Side-chain changes in a nanobody against a ribbon-helix-helix protein

The starting design is a nanobody (VHH) that sits against a largely helical surface of a bacterial ribbon-helix-helix domain-containing protein. All structures and outcomes here are computed predictions, not experimental measurements.

Target sequence: MFQNPEKARFHKRSVSLHGHKTSVSLEKAFWDVLEESSQAQGISLSQLIKDVDEDRQGNLSSALRLYALAYVQK

Starting binder: QVQLVETGGGLVQPGGSLRLSCTASGYTFSDDAMNWVRQAPGKGLEWLSGIVYDGLRAYYVDSVKGRFTISRDNAKNTLYLQMNSLQPDDTAVYFCARTPWIGGPRMRVYWGQGTQVTVSS

Structure prediction before any mutation:
């Protein structure tokens, strides 16, 4: 059951990108998807976020949501 | 050639409603997730909502949850966004976006041209 209230809450995390800390804010359900995806690919969450950031065309949080949706629909 | 064409934008009073459409061509529409993203004046892109390929799961940012409803009609190659209870802060250009899964963290995002939504008295 992914529909508990805590999964809808907005969560802020610091991640390291290219040696600098960057703050990323996403709803918990999106964080859960990103963590699942990183585990499935055998890479760290930080590395997944770095890879998404490399080709993004908007702010990082929006790019991560685009990625998360593409991942869950597979 | 992939094409995404948004329609249904316009001027609306606070509290009003609009329904946006995005008509897709040049690919098999039912293969891919679709998204709505907006850009307010002077701001970056803000992801609002997404829907998986078969329309059975939809996702929203908290700020639009309960007011906006994403849907798709795969027989008509059309993505929709029903927007209710619109407020001046919803003023933006609204884009549909196609996000095919290509097997890794790299993404190819296909964008429409956008449709202007203006919420003002």
């Amino acid at each position: 059951m992914f529909q508990n209230p805590e999964k809808a809450r907005f969560h802020k995390r610091s991640v390291s990108l290219h040696g600098h800390k960057t703050s990323v804010s996403l709803e918990k359900a999106f964080w859960d998807v990103l963590e699942e995806s990183s585990q499935a690919q055998g890479i760290s969450l930080s590395q997944l976020i770095k890879d998404v950031d490399e080709d993004r065309q908007g702010n990082l949080s929006s790019a991560l949501r685009l990625y998360a949706l593409a991942y869950v629909q597979k | 050639q992939v094409q995404l064409v948004e329609t249904g934008g316009g001027l609306v009073q606070p509290g009003g409603s609009l329904r946006l459409s995005c008509t897709a061509s040049g690919y098999t529409f039912s293969d891919d997730a679709m998204n709505w993203v907006r850009q307010a004046p002077g701001k970056g892109l803000e992801w609002l909502s997404g829907i998986v390929y078969d329309g059975l799961r939809a996702y929203y940012v908290d700020s639009v949850k309960g007011r906006f409803t994403i849907s798709r009609d795969n027989a008509k190659n059309t993505l929709y966004l029903q927007m209710n209870s619109l407020q001046p802060d919803d003023t933006a250009v609204y884009f549909c976006a196609r996000t095919p899964w290509i097997g890794g963290p790299r993404m190819r995002v296909y964008w429409g041209q956008g449709t202007q939504v203006t919420v003002s008295s």

Numbering runs sequentially along each chain, without an antibody scheme. The binder's CDR3 covers the target helix from L66 to K74 and reaches across to L48 and D51. CDR1 and CDR2 meet target L69 and Q73, while framework W47 lies against target F30, S62, R65 and L66. Each variant is made from the best design so far, called the template, and compared with it.

The binder is altered by V109L, and its predicted grip on the target loosens. In CDR3, V109 only grazes target L66. With leucine there is no reliable bound pose, so the contacts leave the loss unexplained.

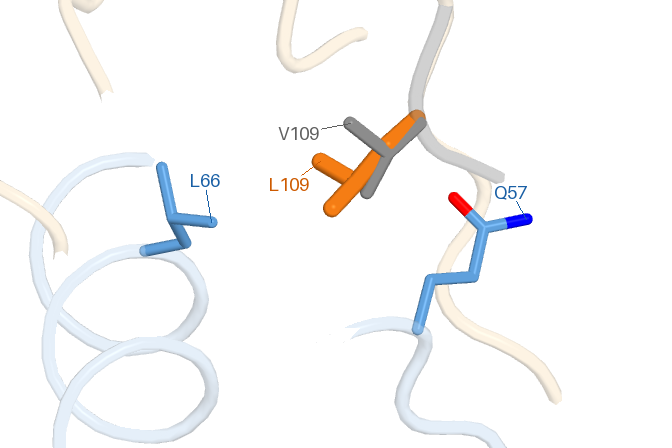
V109L beside target Q57 and L66, with the old side chain gray, the new one orange and target residues blue. Each close-up shows one of several predicted models, with close polar atoms joined by dashes; only those that persist from model to model count as bonds in the text.

With Y59M, predicted target engagement is comparable to the template's. The CDR2 tyrosine rests on target L69, whereas methionine lies against target F2 and F30. One hydrophobic contact seems to substitute for another, and the template keeps Y59.

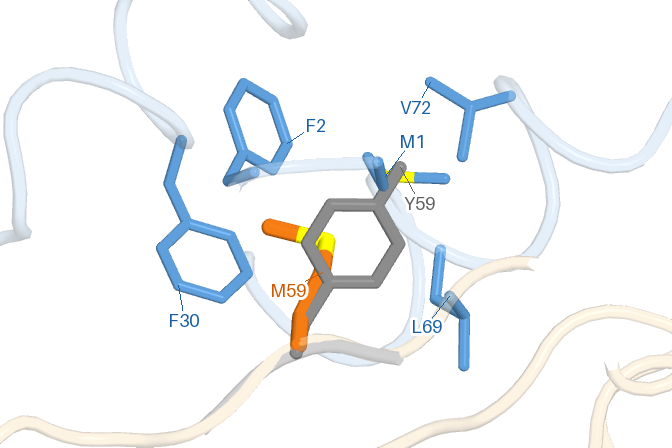
Y59M with target F2, F30, L69 and V72.

Against the template, Y59H likely loses heavily on predicted binding. Tyrosine's contact with target L69 gives way to an uncertain placement of the binder. Histidine is smaller and more polar, and may suit this greasy patch less well than tyrosine or methionine.

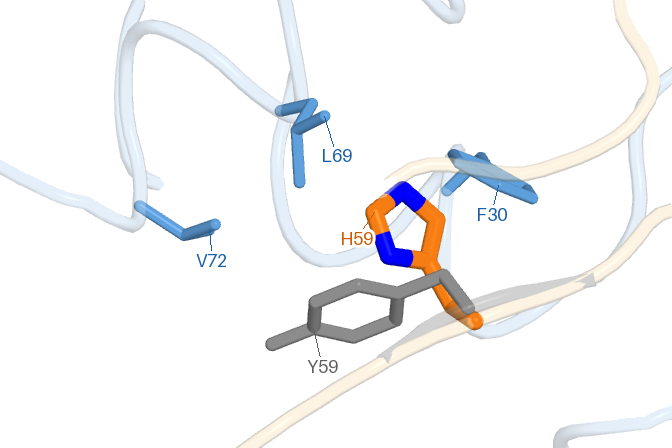
Y59H laid onto the template's pose, near target F30, L69 and V72.

The T99S variant is predicted to lose much of its affinity. T99 in CDR3 leans on target L66, and the serine version finds no dependable pose. Serine keeps the hydroxyl but lacks the methyl group, suggesting that threonine's nonpolar portion matters here.

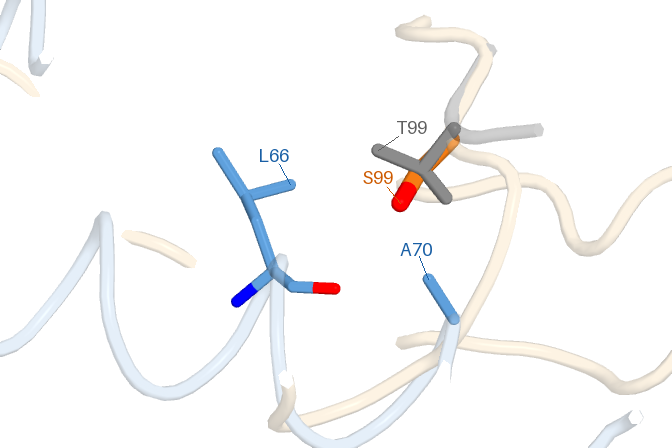
T99S laid onto the template's pose, near target L66 and A70.

For V52L, the computed binding outlook is positive. Valine in CDR2 presses on target Q73, while leucine only brushes target L69, V72 and Q73. However, binder D31 and Y53 gain backbone hydrogen bonds to Q73, and Y53 also settles against it, so the benefit may come from reseating the nearby loops. V52L enters the template.

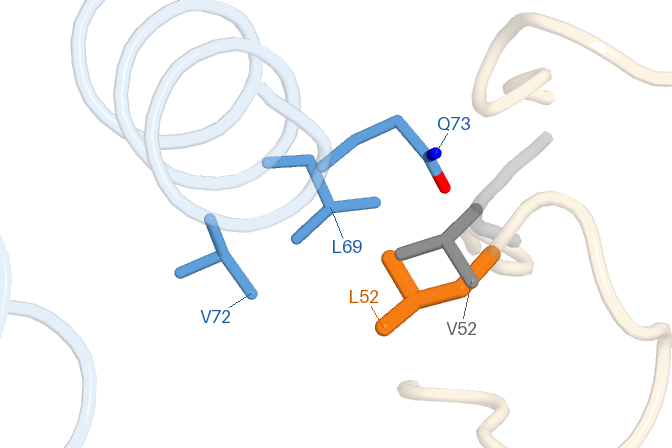
V52L with target L69, V72 and Q73.

Changing the binder by P105E greatly weakens its modelled grip. The CDR3 proline sits against target L48 and D51, and the glutamate variant cannot be placed reliably. A negative charge near D51, the loss of proline's rigidity, or both could be responsible.

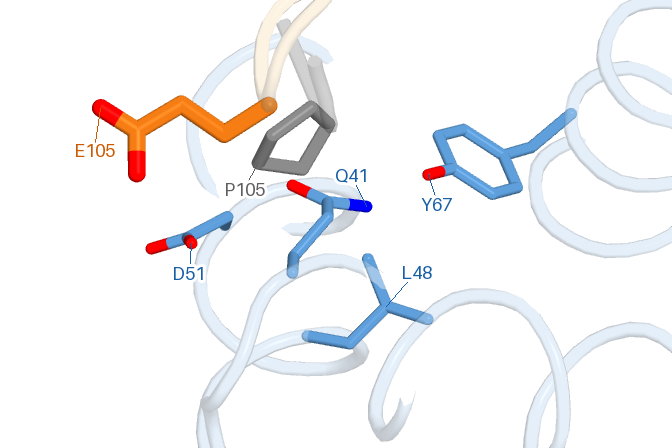
P105E with target Q41, L48, D51 and Y67.

With W101L, predicted engagement falls far below the template's. This CDR3 tryptophan spans target Y67, A70, Y71 and K74, whereas leucine yields no convincing complex. It is probably too small to cover these successive helical turns.

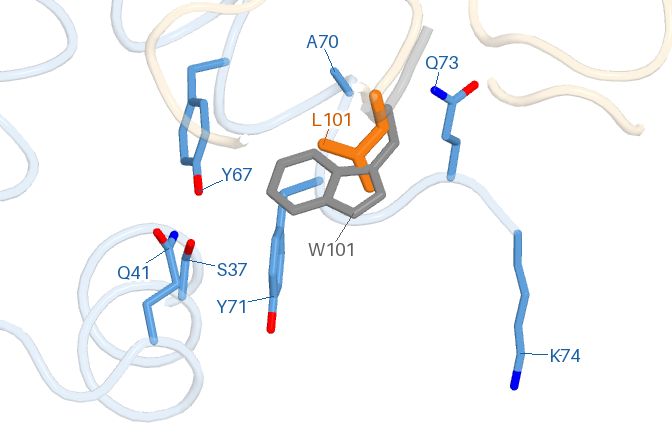
W101L with target Y67, A70, Y71 and K74.

Compared with the template, Y59G is expected to lose badly on binding. Binder Y59 now contacts target F2 as well as L69. Glycine removes the side chain and leaves the pose unresolved, consistent with a need for hydrophobic bulk here.

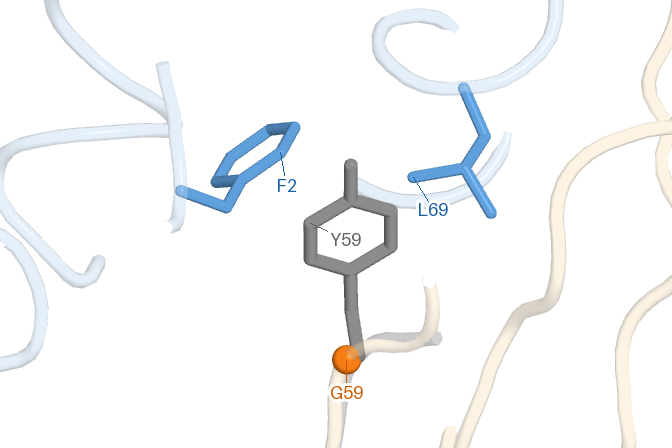
Y59G laid onto the template's pose, near target F2 and L69.

The G104R variant loses predicted affinity. Both glycine and arginine at this CDR3 position make only glancing contact with target Q41 and Y67, and binder P105 gains packing against Q41. These contacts do not explain the decline, though the loop may prefer glycine's backbone freedom.

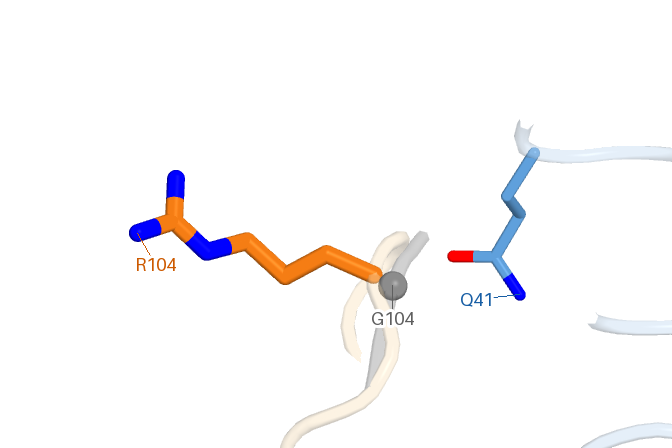
G104R beside target Q41.

The modelled binding outlook for Y53H is neutral. In CDR2, histidine keeps tyrosine's packing and backbone hydrogen bond with target Q73 and adds another hydrogen bond to it. Elsewhere, binder D31 and L45 lose backbone hydrogen bonds to target Q73 and N59, respectively, and binder W111 stops packing against target L66. Gains and losses may cancel, and Y53 stays.

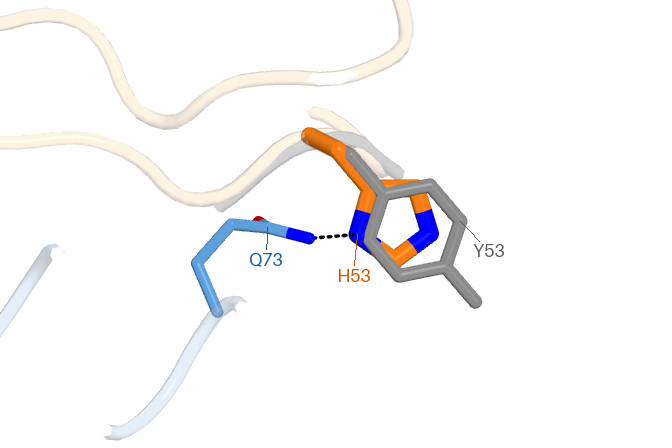
Y53H beside target Q73.

When the binder takes T99W, its predicted hold slackens sharply. Threonine fits against target L66, but tryptophan gives no trustworthy pose. Its large ring system probably crowds the target helix.

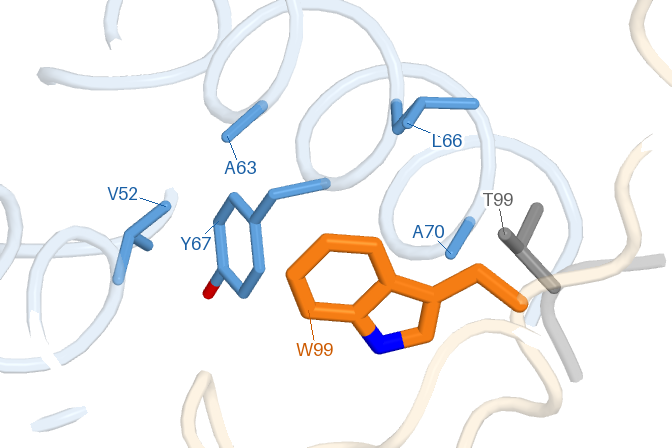
T99W with target V52, A63, L66, Y67 and A70.

The effect of T99F is a steep drop in computed engagement. Threonine's contact with target L66 is again replaced by an uncertain pose. Phenylalanine is nonpolar, so hydrophobicity alone appears insufficient where space is limited.

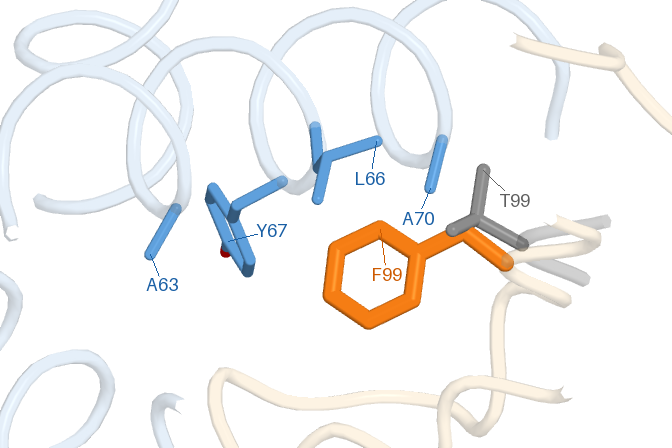
T99F with target A63, L66, Y67 and A70.

Against the template, W101R likely loses by a wide margin in predicted binding. No reliable arrangement replaces tryptophan's contacts with target Y67, A70, Y71 and K74. Like leucine, arginine lacks a broad aromatic face, and its charge may also be unwelcome beside K74.

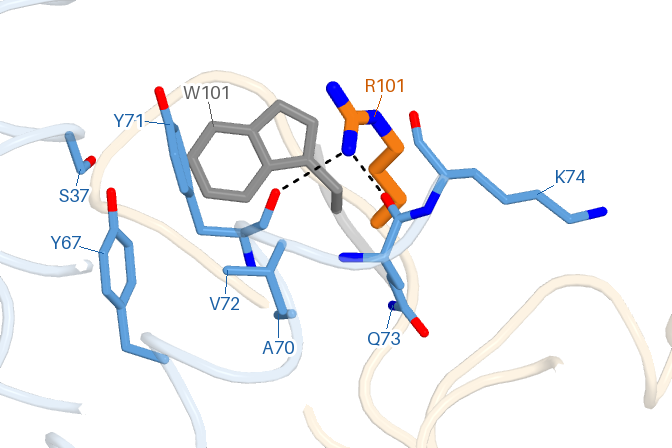
W101R with target Y67, A70, Y71 and K74.

The M107A variant suffers a large loss of predicted affinity. Methionine reaches from CDR3 to target L66 and Y67, while the alanine version has no well-defined pose. Shortening this side chain plausibly leaves a hydrophobic gap.

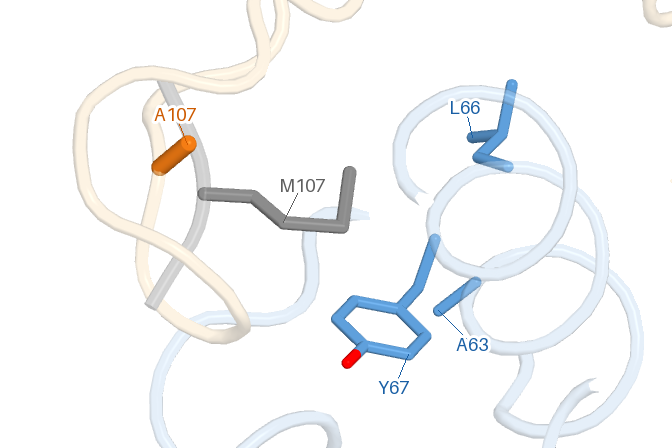
M107A with target A63, L66 and Y67.

For G104N, the expected binding outlook is strongly negative. Glycine skims target Q41 and Y67, and asparagine leaves the binder's placement in doubt. Together with the arginine result, this suggests that the loop accommodates a side chain poorly here.

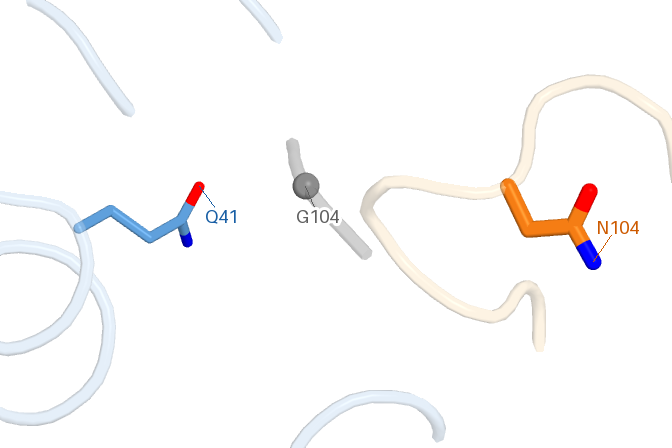
G104N laid onto the template's pose, near target Q41.

The binder is altered by T99A, and its predicted grip tightens. Where threonine presses on target L66, alanine only lightly meets L66 and A70. Binder L52 and Y59 gain packing against target Q73 and F30, respectively. Meanwhile, binder D31 loses its backbone hydrogen bond to Q73, and binder L45 and V61 lose their packing against target G58 and R65. A small, methyl-bearing residue seems preferred, which would fit the results for serine and the aromatics too. T99A joins V52L in the template.

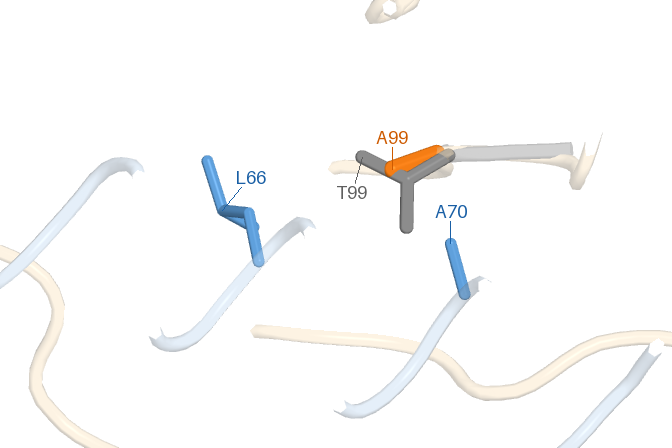
T99A with target L66 and A70.

With P100E, modelled engagement improves on the template's. Proline and glutamate alike scarcely reach target A70, but their CDR3 neighbours change. Binder A99 now rests on target L66, W101 hydrogen-bonds to target Y67, and G104 gains a backbone hydrogen bond to target Q41. Binder L52 and P105 give up packing against target V72 and L48, respectively. Glutamate forms no salt bridge to the target, so the gain may come from releasing proline's constraint on the loop. P100E is carried forward.

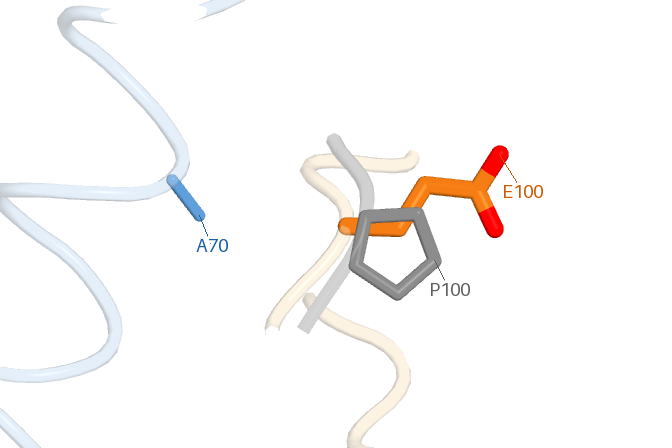
P100E beside target A70.

Against the template, R106M likely ties on predicted binding. This CDR3 arginine forms salt bridges with target E54 and D55 in the starting design, but now only grazes D55 and Y67. Methionine does the same, suggesting that the charge contributes little in this pose. R106 stays.

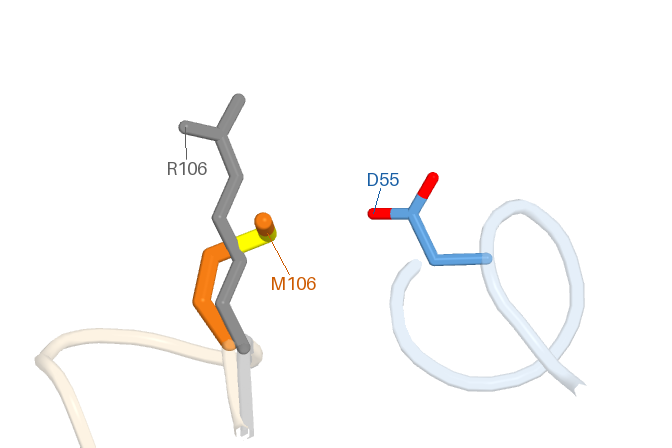
R106M beside target D55.

The best design overall carries V52L, T99A and P100E. Its predicted binding is far better than the starting design's, and its interface is modelled with moderate confidence.

Final binder: QVQLVETGGGLVQPGGSLRLSCTASGYTFSDDAMNWVRQAPGKGLEWLSGILYDGLRAYYVDSVKGRFTISRDNAKNTLYLQMNSLQPDDTAVYFCARAEWIGGPRMRVYWGQGTQVTVSS

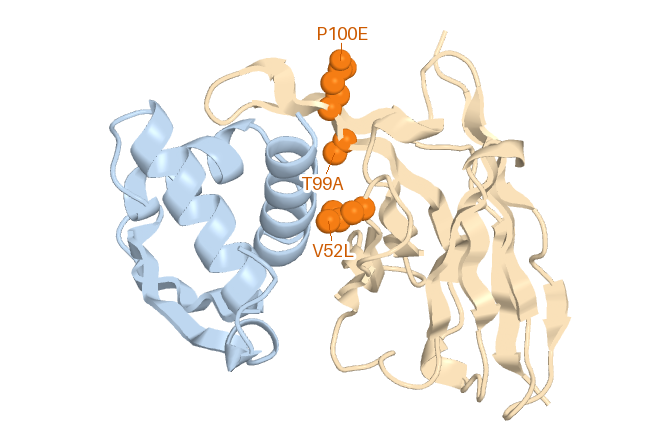
The final complex, with the target pale blue, the binder pale orange and the side chains changed by V52L, T99A and P100E as orange spheres.

The predictions favor a binder that covers the target helix from L66 to K74 with well-fitted hydrophobic side chains. In CDR3, that means a broad aromatic tryptophan at 101, a long nonpolar methionine at 107 and a small alanine at 99. The loop does best with glycine at 104, whose backbone bonds to target Q41 and Y67, proline at 105, and glutamate in place of proline at 100.

In CDR2, the predictions favor leucine at 52 and tyrosine or histidine at 53, gathered around target Q73, with a sizeable hydrophobic residue at 59 facing target F2 and F30. Binder A33, N35 and W47 also carry the interface, though no variant tests them. The changes they disfavor are serine or bulky rings at 99, leucine or arginine at 101, arginine or asparagine at 104, glutamate at 105, alanine at 107, leucine at 109, and histidine or glycine at 59.